The target was a DUF721 domain-containing protein from Gammaproteobacteria.

Target sequence: MLNKPPKTLQQLLARGTLAELSQRSNKAEHLSALWQQAISKELAAASRCIGLRDGVLSVAVASAAWATRLKLTEKNILKNFKKTPEIQVKSIDIRVDPSLFKQ

Starting nanobody, numbered sequentially along the chain: QVQLVESGGGLVRTGGSLRLSCAASGSISSKYFVKWYRQAPGLQREWIATIYSNGLQYYASSVEGRFTGSRENEETVYLYLNNLEPEDTAVYYCEVYDFDAQEDYWGQGTQVTVSS

This is the structural model for those sequences.
Amino acid sequence: MLNKPPKTLQQLLARGTLAELSQRSNKAEHLSALWQQAISKELAAASRCIGLRDGVLSVAVASAAWATRLKLTEKNILKNFKKTPEIQVKSIDIRVDPSLFKQ
Amino acid sequence: QVQLVESGGGLVRTGGSLRLSCAASGSISSKYFVKWYRQAPGLQREWIATIYSNGLQYYASSVEGRFTGSRENEETVYLYLNNLEPEDTAVYYCEVYDFDAQEDYWGQGTQVTVSS
């Protein structure tokens, strides 16, 4: 199967895709805000919510130590997300990406 | 123990306004939500609004543009009901969830009746 070339921004806008792109951007900001609401302040500073697909929340963390800490608290985090049925989170997929947290 | 008390319900004419309140009798952390529900006789409970402590707000399409949540102090959350219609007649409930304590609290409800 061959990859198609990327469409231009103008082609996307001509087909009404701007509303879809704007909605996806708003959902990502919203998901990040809910993530920060549901976890501790320390864990929020060392993690980034990447996205949600099929009930799997993808999260990047600053280090392996933070990944271990997140995994140990995963049950409590999922308990908080049970209260937000607008966003259904069944599990958390953790990856370590220190480059997202360099200052 | 945290207890929630709703108030502000009553009888109002079509097109009228009411302000419901949801007041807590104890400490709630800085991370919480308030959800509002309503239940008309013979119908299932309907979610109508969610207000998060960080400012995020959601509304059901049936009330969007007419109902507005507001936090005016640390102990009380309000729901402003504007342009009320007879179909808004229901018992209105608030739910508070504390994300840090992981505790859920419910009020007992306040009746809203909208006459023609």
């Amino acid at each position: 199967m061959l990859n198609k070339p990327p469409k231009t921004l103008q082609q996307l806008l001509a087909r009404g895709t701007l509303a879809e792109l704007s909605q996806r951007s708003n959902k990502a900001e919203h998901l990040s805000a809910l993530w920060q609401q549901a976890i501790s302040k320390e864990l929020a500073a060392a993690s980034r919510c990447i996205g949600l697909r099929d009930g799997v929340l993808s999260v990047a963390v600053a280090s392996a130590a933070w990944a271990t800490r997140l995994k140990l608290t995963e049950k409590n985090i999922l308990k908080n997300f049970k209260k937000t049925p607008e966003i259904q989170v069944k599990s958390i997929d953790i990856r370590v990406d220190p480059s997202l947290f360099k200052q | 123990q945290v207890q929630l008390v709703e108030s502000g319900g009553g009888l109002v004419r079509t097109g009228g306004s009411l302000r419901l309140s949801c007041a807590a009798s104890g400490s709630i952390s800085s991370k919480y939500f308030v959800k509002w529900y309503r239940q008309a006789p013979g119908l299932q409970r309907e979610w109508i609004a969610t207000i998060y402590s960080n400012g995020l707000q959601y509304y059901a399409s049936s009330v969007e543009g007419r109902f507005t949540g507001s936090r005016e102090n640390e102990e009380t959350v309000y729901l402003y009901l504007n342009n009320l219609e007879p179909e808004d007649t229901a018992v209105y409930y608030c739910e508070v969830y504390d994300f840090d304590a992981q505790e859920d609290y419910w009020g007992q409800g306040t009746q809203v009746t909208v006459s023609s």

The structures and effects on binding described here were not measured; they are a prediction model's presumably reasonable guesses.

## Mutant 1: K31N

K31N, in CDR1, gave a far poorer predicted binder than the starting design, which served as the first reference. Lys31 had lain against the target's Gln37 and hydrogen-bonded to the backbone of Gln36 and Ile39. Asparagine kept only the Gln37 contact, probably because it was too short to reach the carbonyls that accepted lysine's hydrogen bonds.

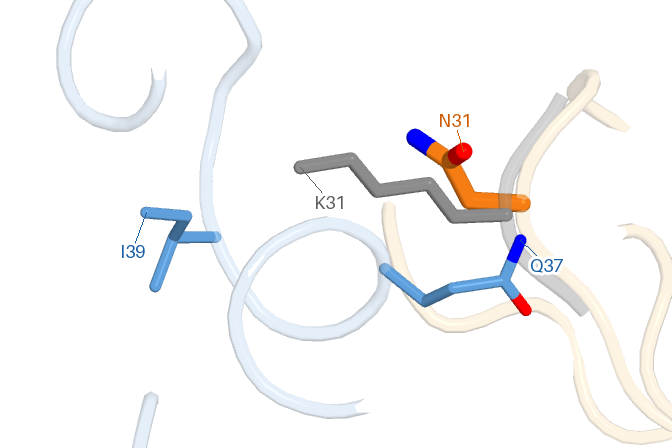
K31N near Gln37 and Ile39, with the old binder overlaid on the new pose, the old side chain gray, the new one orange and target residues blue. Throughout, dashed lines are the polar contacts of just the one model drawn; the text counts only contacts that most of the models share.

## Mutant 2: F99L

The CDR3 mutation F99L scored far below the reference. Phe99 had rested against the target's Gln37, Asn80 and Thr84, with a backbone hydrogen bond to Asn80. Leucine picked up Ala38 but lost Thr84 and that bond, and the binder's Glu95 lost its salt bridge to Lys83. A flat ring apparently fitted here better than a smaller, branched group.

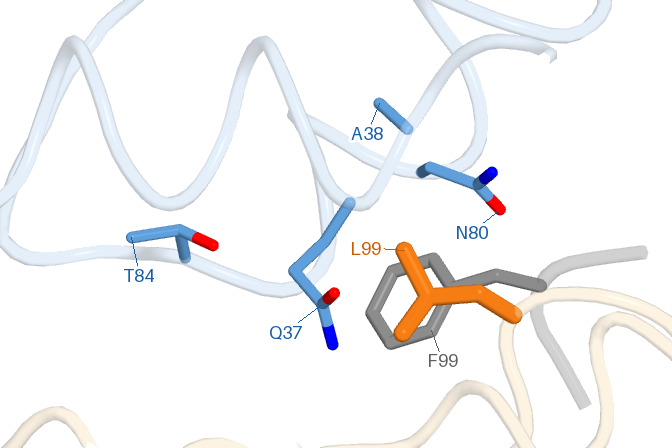
F99L with the target's Gln37, Ala38, Asn80 and Thr84.

## Mutant 3: K31G

Predicted binding was weaker with K31G. Having no side chain, glycine lost both of lysine's hydrogen bonds and only grazed the target's Gln37. The nanobody also moved, suggesting that Lys31 had helped hold CDR1 in place.

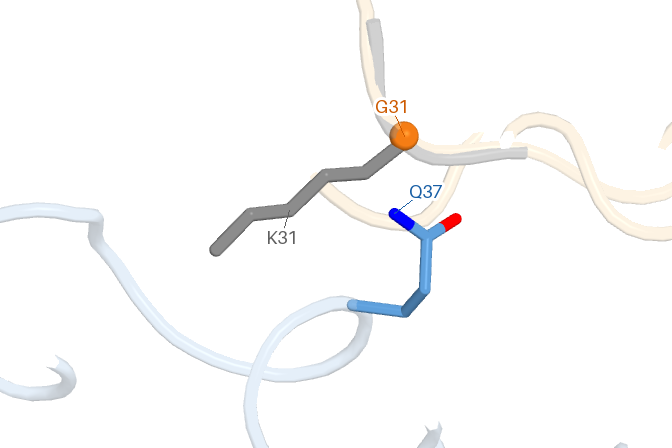
K31G near the target's Gln37, with the old binder overlaid on the new pose.

## Mutant 4: F33P

F33P, also in CDR1, made a poorer predicted binder. Phe33 had leaned on the target's Lys83, whereas proline just brushed Gln37. The binder's Lys35 and Trp47 reached Pro85, but Lys31 exchanged its original contacts for one backbone hydrogen bond to Gln37. Proline's restricted backbone may have disturbed the loop.

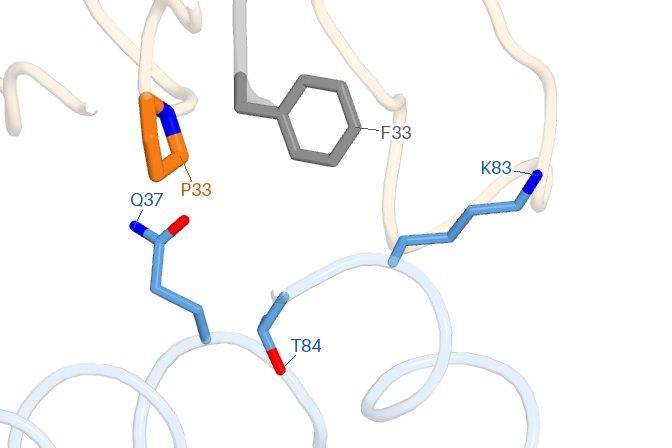
F33P with the target's Gln37, Lys83 and Thr84.

## Mutant 5: E95Q

With E95Q in CDR3, predicted binding was essentially unchanged. Glu95 had formed a salt bridge with the target's Lys83, while neutral glutamine found no lasting partner. The bridge seemed dispensable, perhaps because the binder's Asp104 also paired with that lysine.

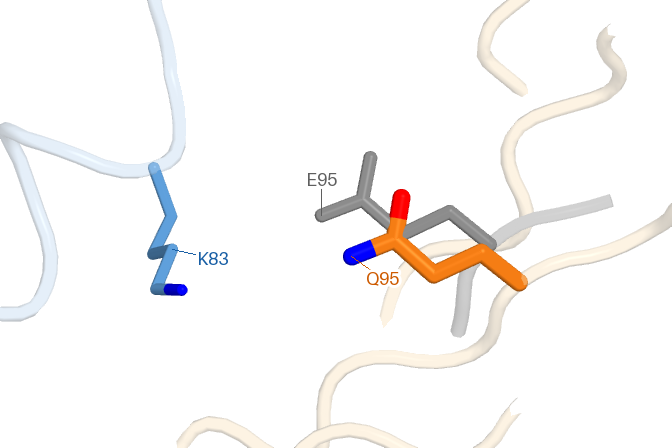
E95Q beside the target's Lys83.

## Mutant 6: Y32V

Y32V in CDR1 scored far below the reference. The backbone of Tyr32 had hydrogen-bonded to the target's Gln37, which valine hardly reached. The binder shifted, losing other hydrogen bonds from Lys31 to Gln36 and from Tyr58 to His30. Although tyrosine bonded through its backbone, its side chain may have supported the loop's shape.

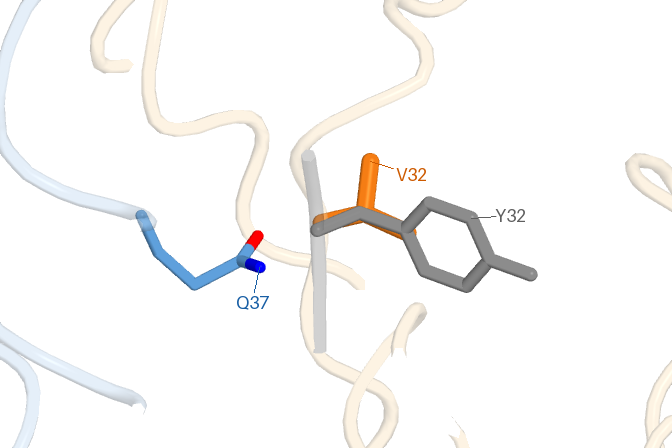
Y32V near the target's Gln37, with the old binder overlaid on the new pose.

## Mutant 7: S53D

The CDR2 mutation S53D weakened predicted binding. Both serine and aspartate hydrogen-bonded to the target's Gln37, so the contacts did not explain the drop. One possibility was the cost of stripping water from a charged group that gained no salt bridge.

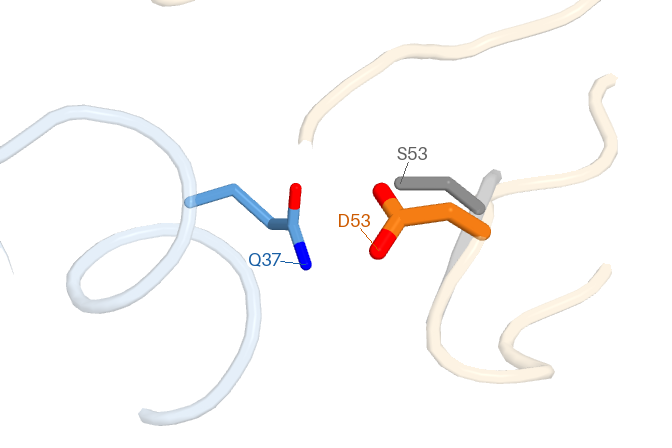
S53D beside the target's Gln37.

## Mutant 8: Y32P

Y32P was a poorer predicted binder than the reference. Proline, which lacks a backbone NH, lost the hydrogen bond to the target's Gln37 and made only glancing contact there and at Leu34. The nanobody settled differently, gaining contacts with His30, Ala38 and Thr84 but losing those of Lys31. As with valine, replacing tyrosine seemed to unsettle its neighbor.

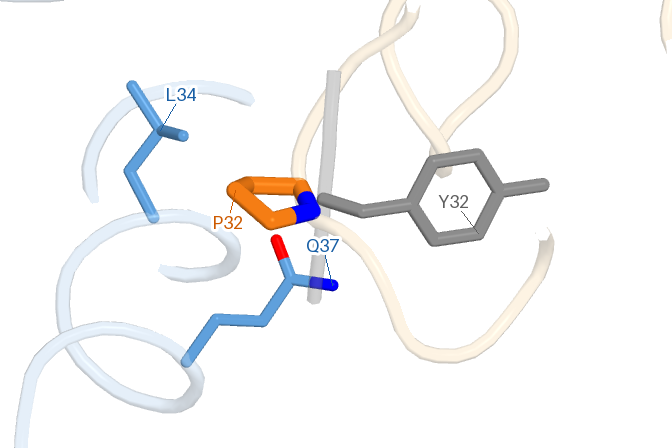
Y32P near the target's Leu34 and Gln37, with the old binder overlaid on the new pose.

## Mutant 9: K31S

K31S scored below the reference. Serine scarcely met the target's Gln37 and replaced neither of lysine's bonds to the Gln36 and Ile39 backbone, and the binder changed position. A hydroxyl can donate a hydrogen bond, but this one presumably sat on too short a side chain.

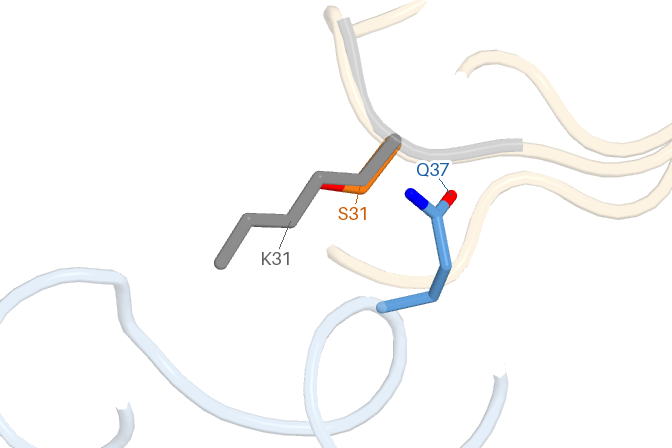
K31S near the target's Gln37, with the old binder overlaid on the new pose.

## Mutant 10: N54A

Predicted binding was stronger with N54A in CDR2, and this mutant became the reference. Asn54 had simply rested against the target's Gln37. Alanine kept that contact and added a hydrogen bond to Gln37 through its own backbone. The smaller side chain may have let the loop sit more closely against the helix.

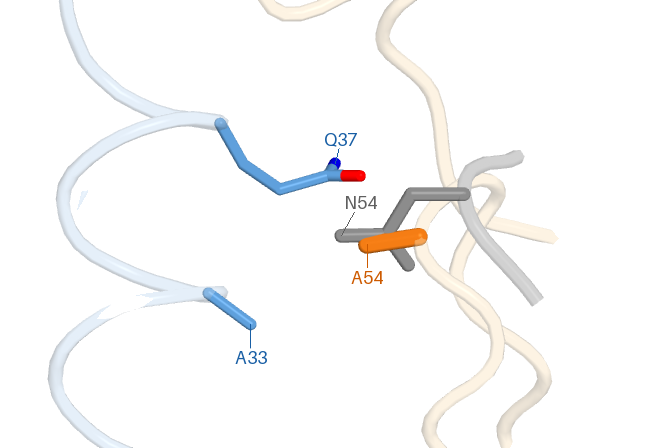
N54A with the target's Ala33 and Gln37.

## Mutant 11: K31N

Repeated alongside Ala54, K31N scored below the new reference. Lysine's bonds to the target's Gln36 and Ile39 disappeared again, but the binder shifted and asparagine now hydrogen-bonded to both the backbone and side chain of Gln37. This nearer partner may have offered partial compensation.

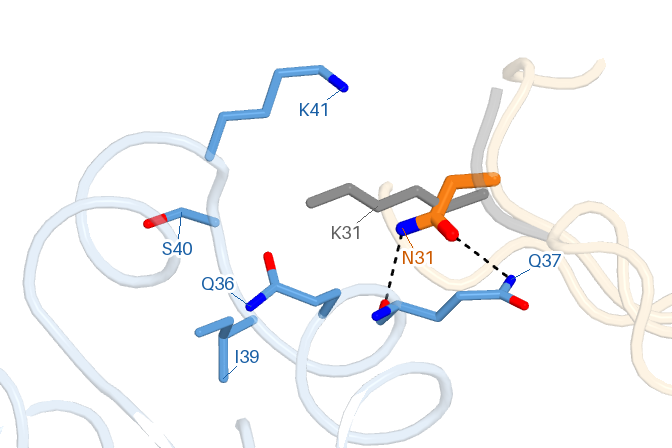
K31N with the target's Gln36, Gln37, Ile39, Ser40 and Lys41.

## Mutant 12: L56I

L56I in CDR2 scored about level with the reference. Leucine had covered the target's His30, Ala33 and Leu34; isoleucine kept His30 and Leu34. The binder's Tyr32 also lost its backbone bond to Gln37, without evident cost. Either hydrophobic isomer seemed to suit this helical patch, and leucine stayed.

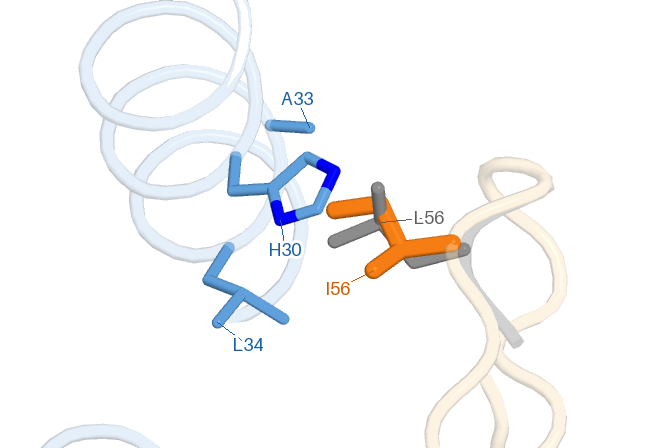
L56I with the target's His30, Ala33 and Leu34.

## Mutant 13: Y52F

Y52F, another CDR2 mutation, produced a poorer predicted binder. In this reference, Tyr52 touched the target's Leu34, Thr84 and Glu86 and hydrogen-bonded to Glu86. Phenylalanine retained only Leu34 and Thr84, and the nanobody moved. The binder's Thr50 bonded to Glu86 instead, but apparently could not make up for the missing hydroxyl.

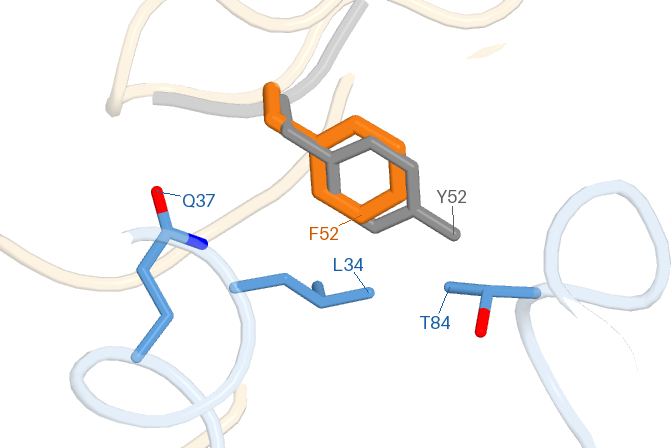
Y52F near the target's Leu34, Gln37 and Thr84, with the old binder overlaid on the new pose.

## Mutant 14: Y97F

Predicted binding was far weaker with Y97F in CDR3. Tyr97 had hydrogen-bonded to the target's Asn80 and lain against Lys83. With phenylalanine, the binder could not be placed reliably, so its contacts were unknown. Since only a hydroxyl had been removed, the bond to Asn80 was probably a key anchor.

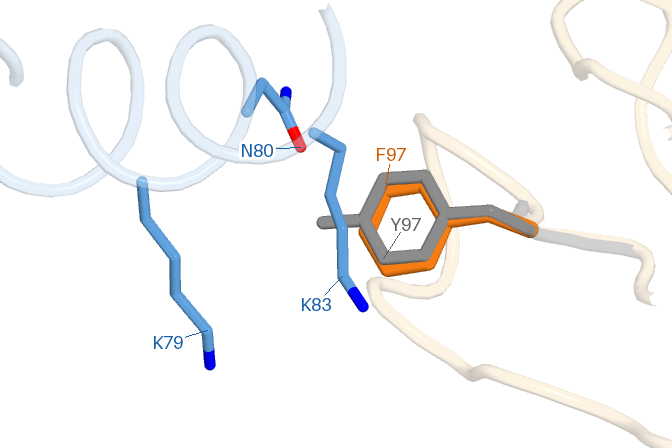
Y97F overlaid on the earlier design's pose, near the target's Lys79, Asn80 and Lys83.

## Mutant 15: F99N

F99N gave a much poorer predicted binder. Phenylalanine had spanned the target's Gln37, Asn80 and Thr84, but with asparagine no trustworthy arrangement of the complex emerged. A small polar amide probably could not replace the ring's broad surface, even among polar neighbors.

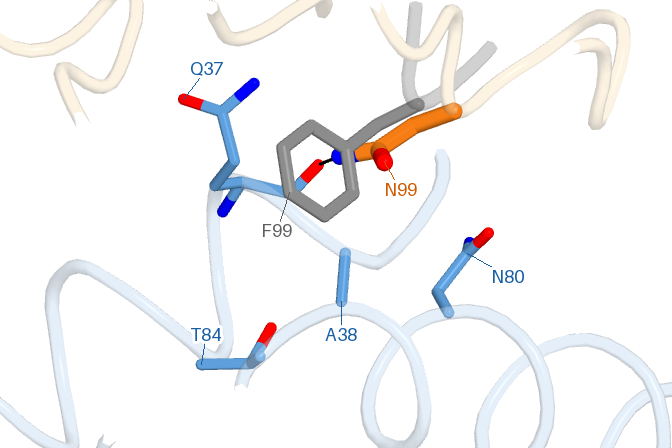
F99N with the target's Gln37, Ala38, Asn80 and Thr84.

## Mutant 16: F33V

F33V scored above the reference and replaced it, carrying Ala54 forward. Phe33 had touched the target's Lys83, whereas valine made no persistent contact, and the binder's Glu95 lost its bridge to Lys83. These losses did not explain the gain. Valine may have reduced crowding without constraining the backbone as proline had.

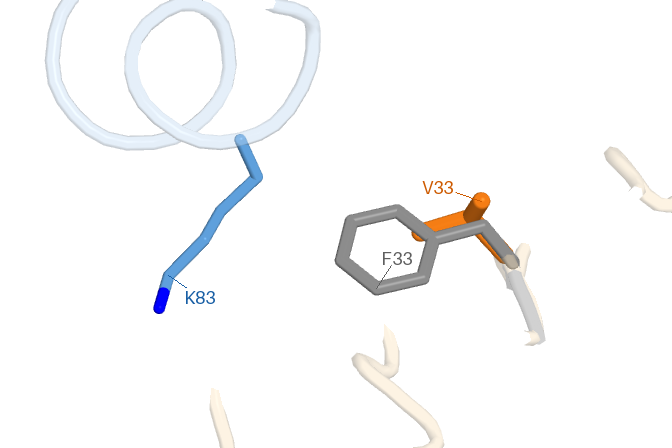
F33V beside the target's Lys83.

## Mutant 17: F99W

With F99W, predicted binding fell far below that of the reference. Tryptophan kept the backbone bond to the target's Asn80 and reached Ala38 and Phe81, but lost Thr84. The binder moved, and despite gains elsewhere, Lys31 no longer lay against Gln37, nor Tyr52 against Leu34 and Glu86. The larger ring probably pushed the interface out of alignment.

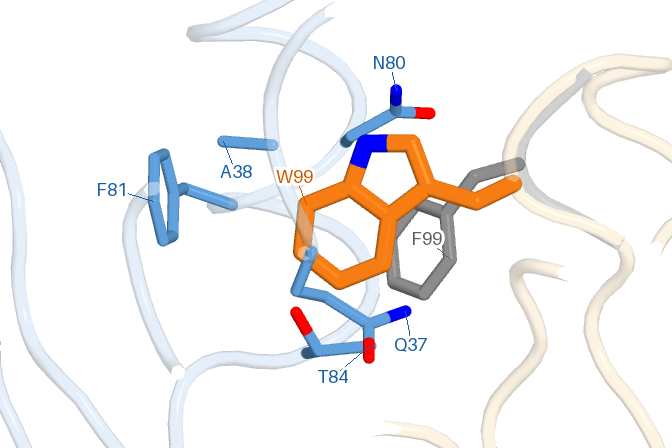
F99W near the target's Gln37, Ala38, Asn80, Phe81 and Thr84, with the old binder overlaid on the new pose.

## Mutant 18: K31N

Combined with Val33 and Ala54, K31N left predicted binding about the same, and lysine was retained. Asparagine again traded the bonds to the target's Gln36 and Ile39 for bonds to the backbone and side chain of Gln37. These matched its contacts in mutant 11, so the different outcome was unexplained, but the cost of this mutation evidently depended on the surrounding sequence.

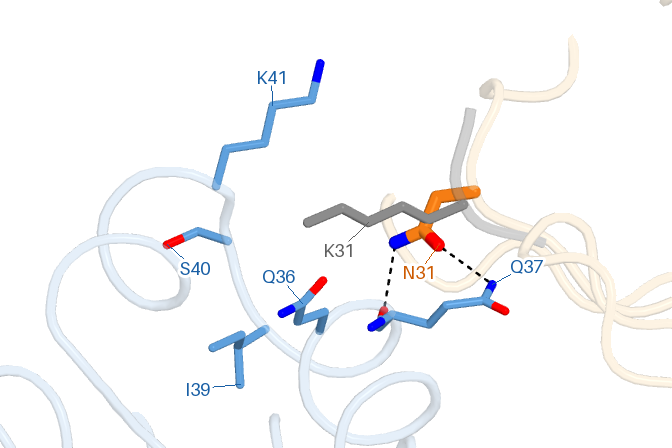
K31N with the target's Gln36, Gln37, Ile39, Ser40 and Lys41.

## What the predictions favored

The best design carried N54A and F33V. It was a far better predicted binder than the start, with a confidently modelled interface.

Final sequence: QVQLVESGGGLVRTGGSLRLSCAASGSISSKYVVKWYRQAPGLQREWIATIYSAGLQYYASSVEGRFTGSRENEETVYLYLNNLEPEDTAVYYCEVYDFDAQEDYWGQGTQVTVSS

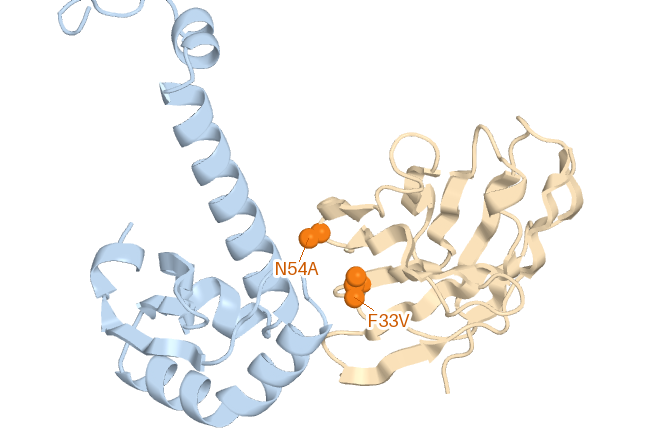
The final complex, with the target pale blue, the binder pale orange and side chains differing from the start as orange spheres.

The predictions favored a binder that gripped the helices around the target's Gln37 and Asn80. In CDR3, position 97 needed tyrosine's hydroxyl for Asn80, and position 99 preferred phenylalanine to smaller, larger or polar replacements. Gln102 and Asp104 added contacts with Asn80 and Lys83, respectively, but were never varied.

Around Gln37, the favored binder residues were Tyr32, an uncharged Ser53 and a small Ala54. Lysine was the most dependable choice at 31, with asparagine matching it only once Val33 and Ala54 were both present. Position 52 favored tyrosine, whose hydroxyl could reach the target's Glu86, while 56 accepted leucine or isoleucine against His30 and Leu34. Position 33 did best with valine despite its lack of steady contact, and the charge at 95 appeared optional.

The changes to avoid, by these predictions, were proline at 32 or 33, valine at 32, glycine or serine at 31, aspartate at 53, loss of the hydroxyl at 52 or 97, and any of the tested substitutes for Phe99.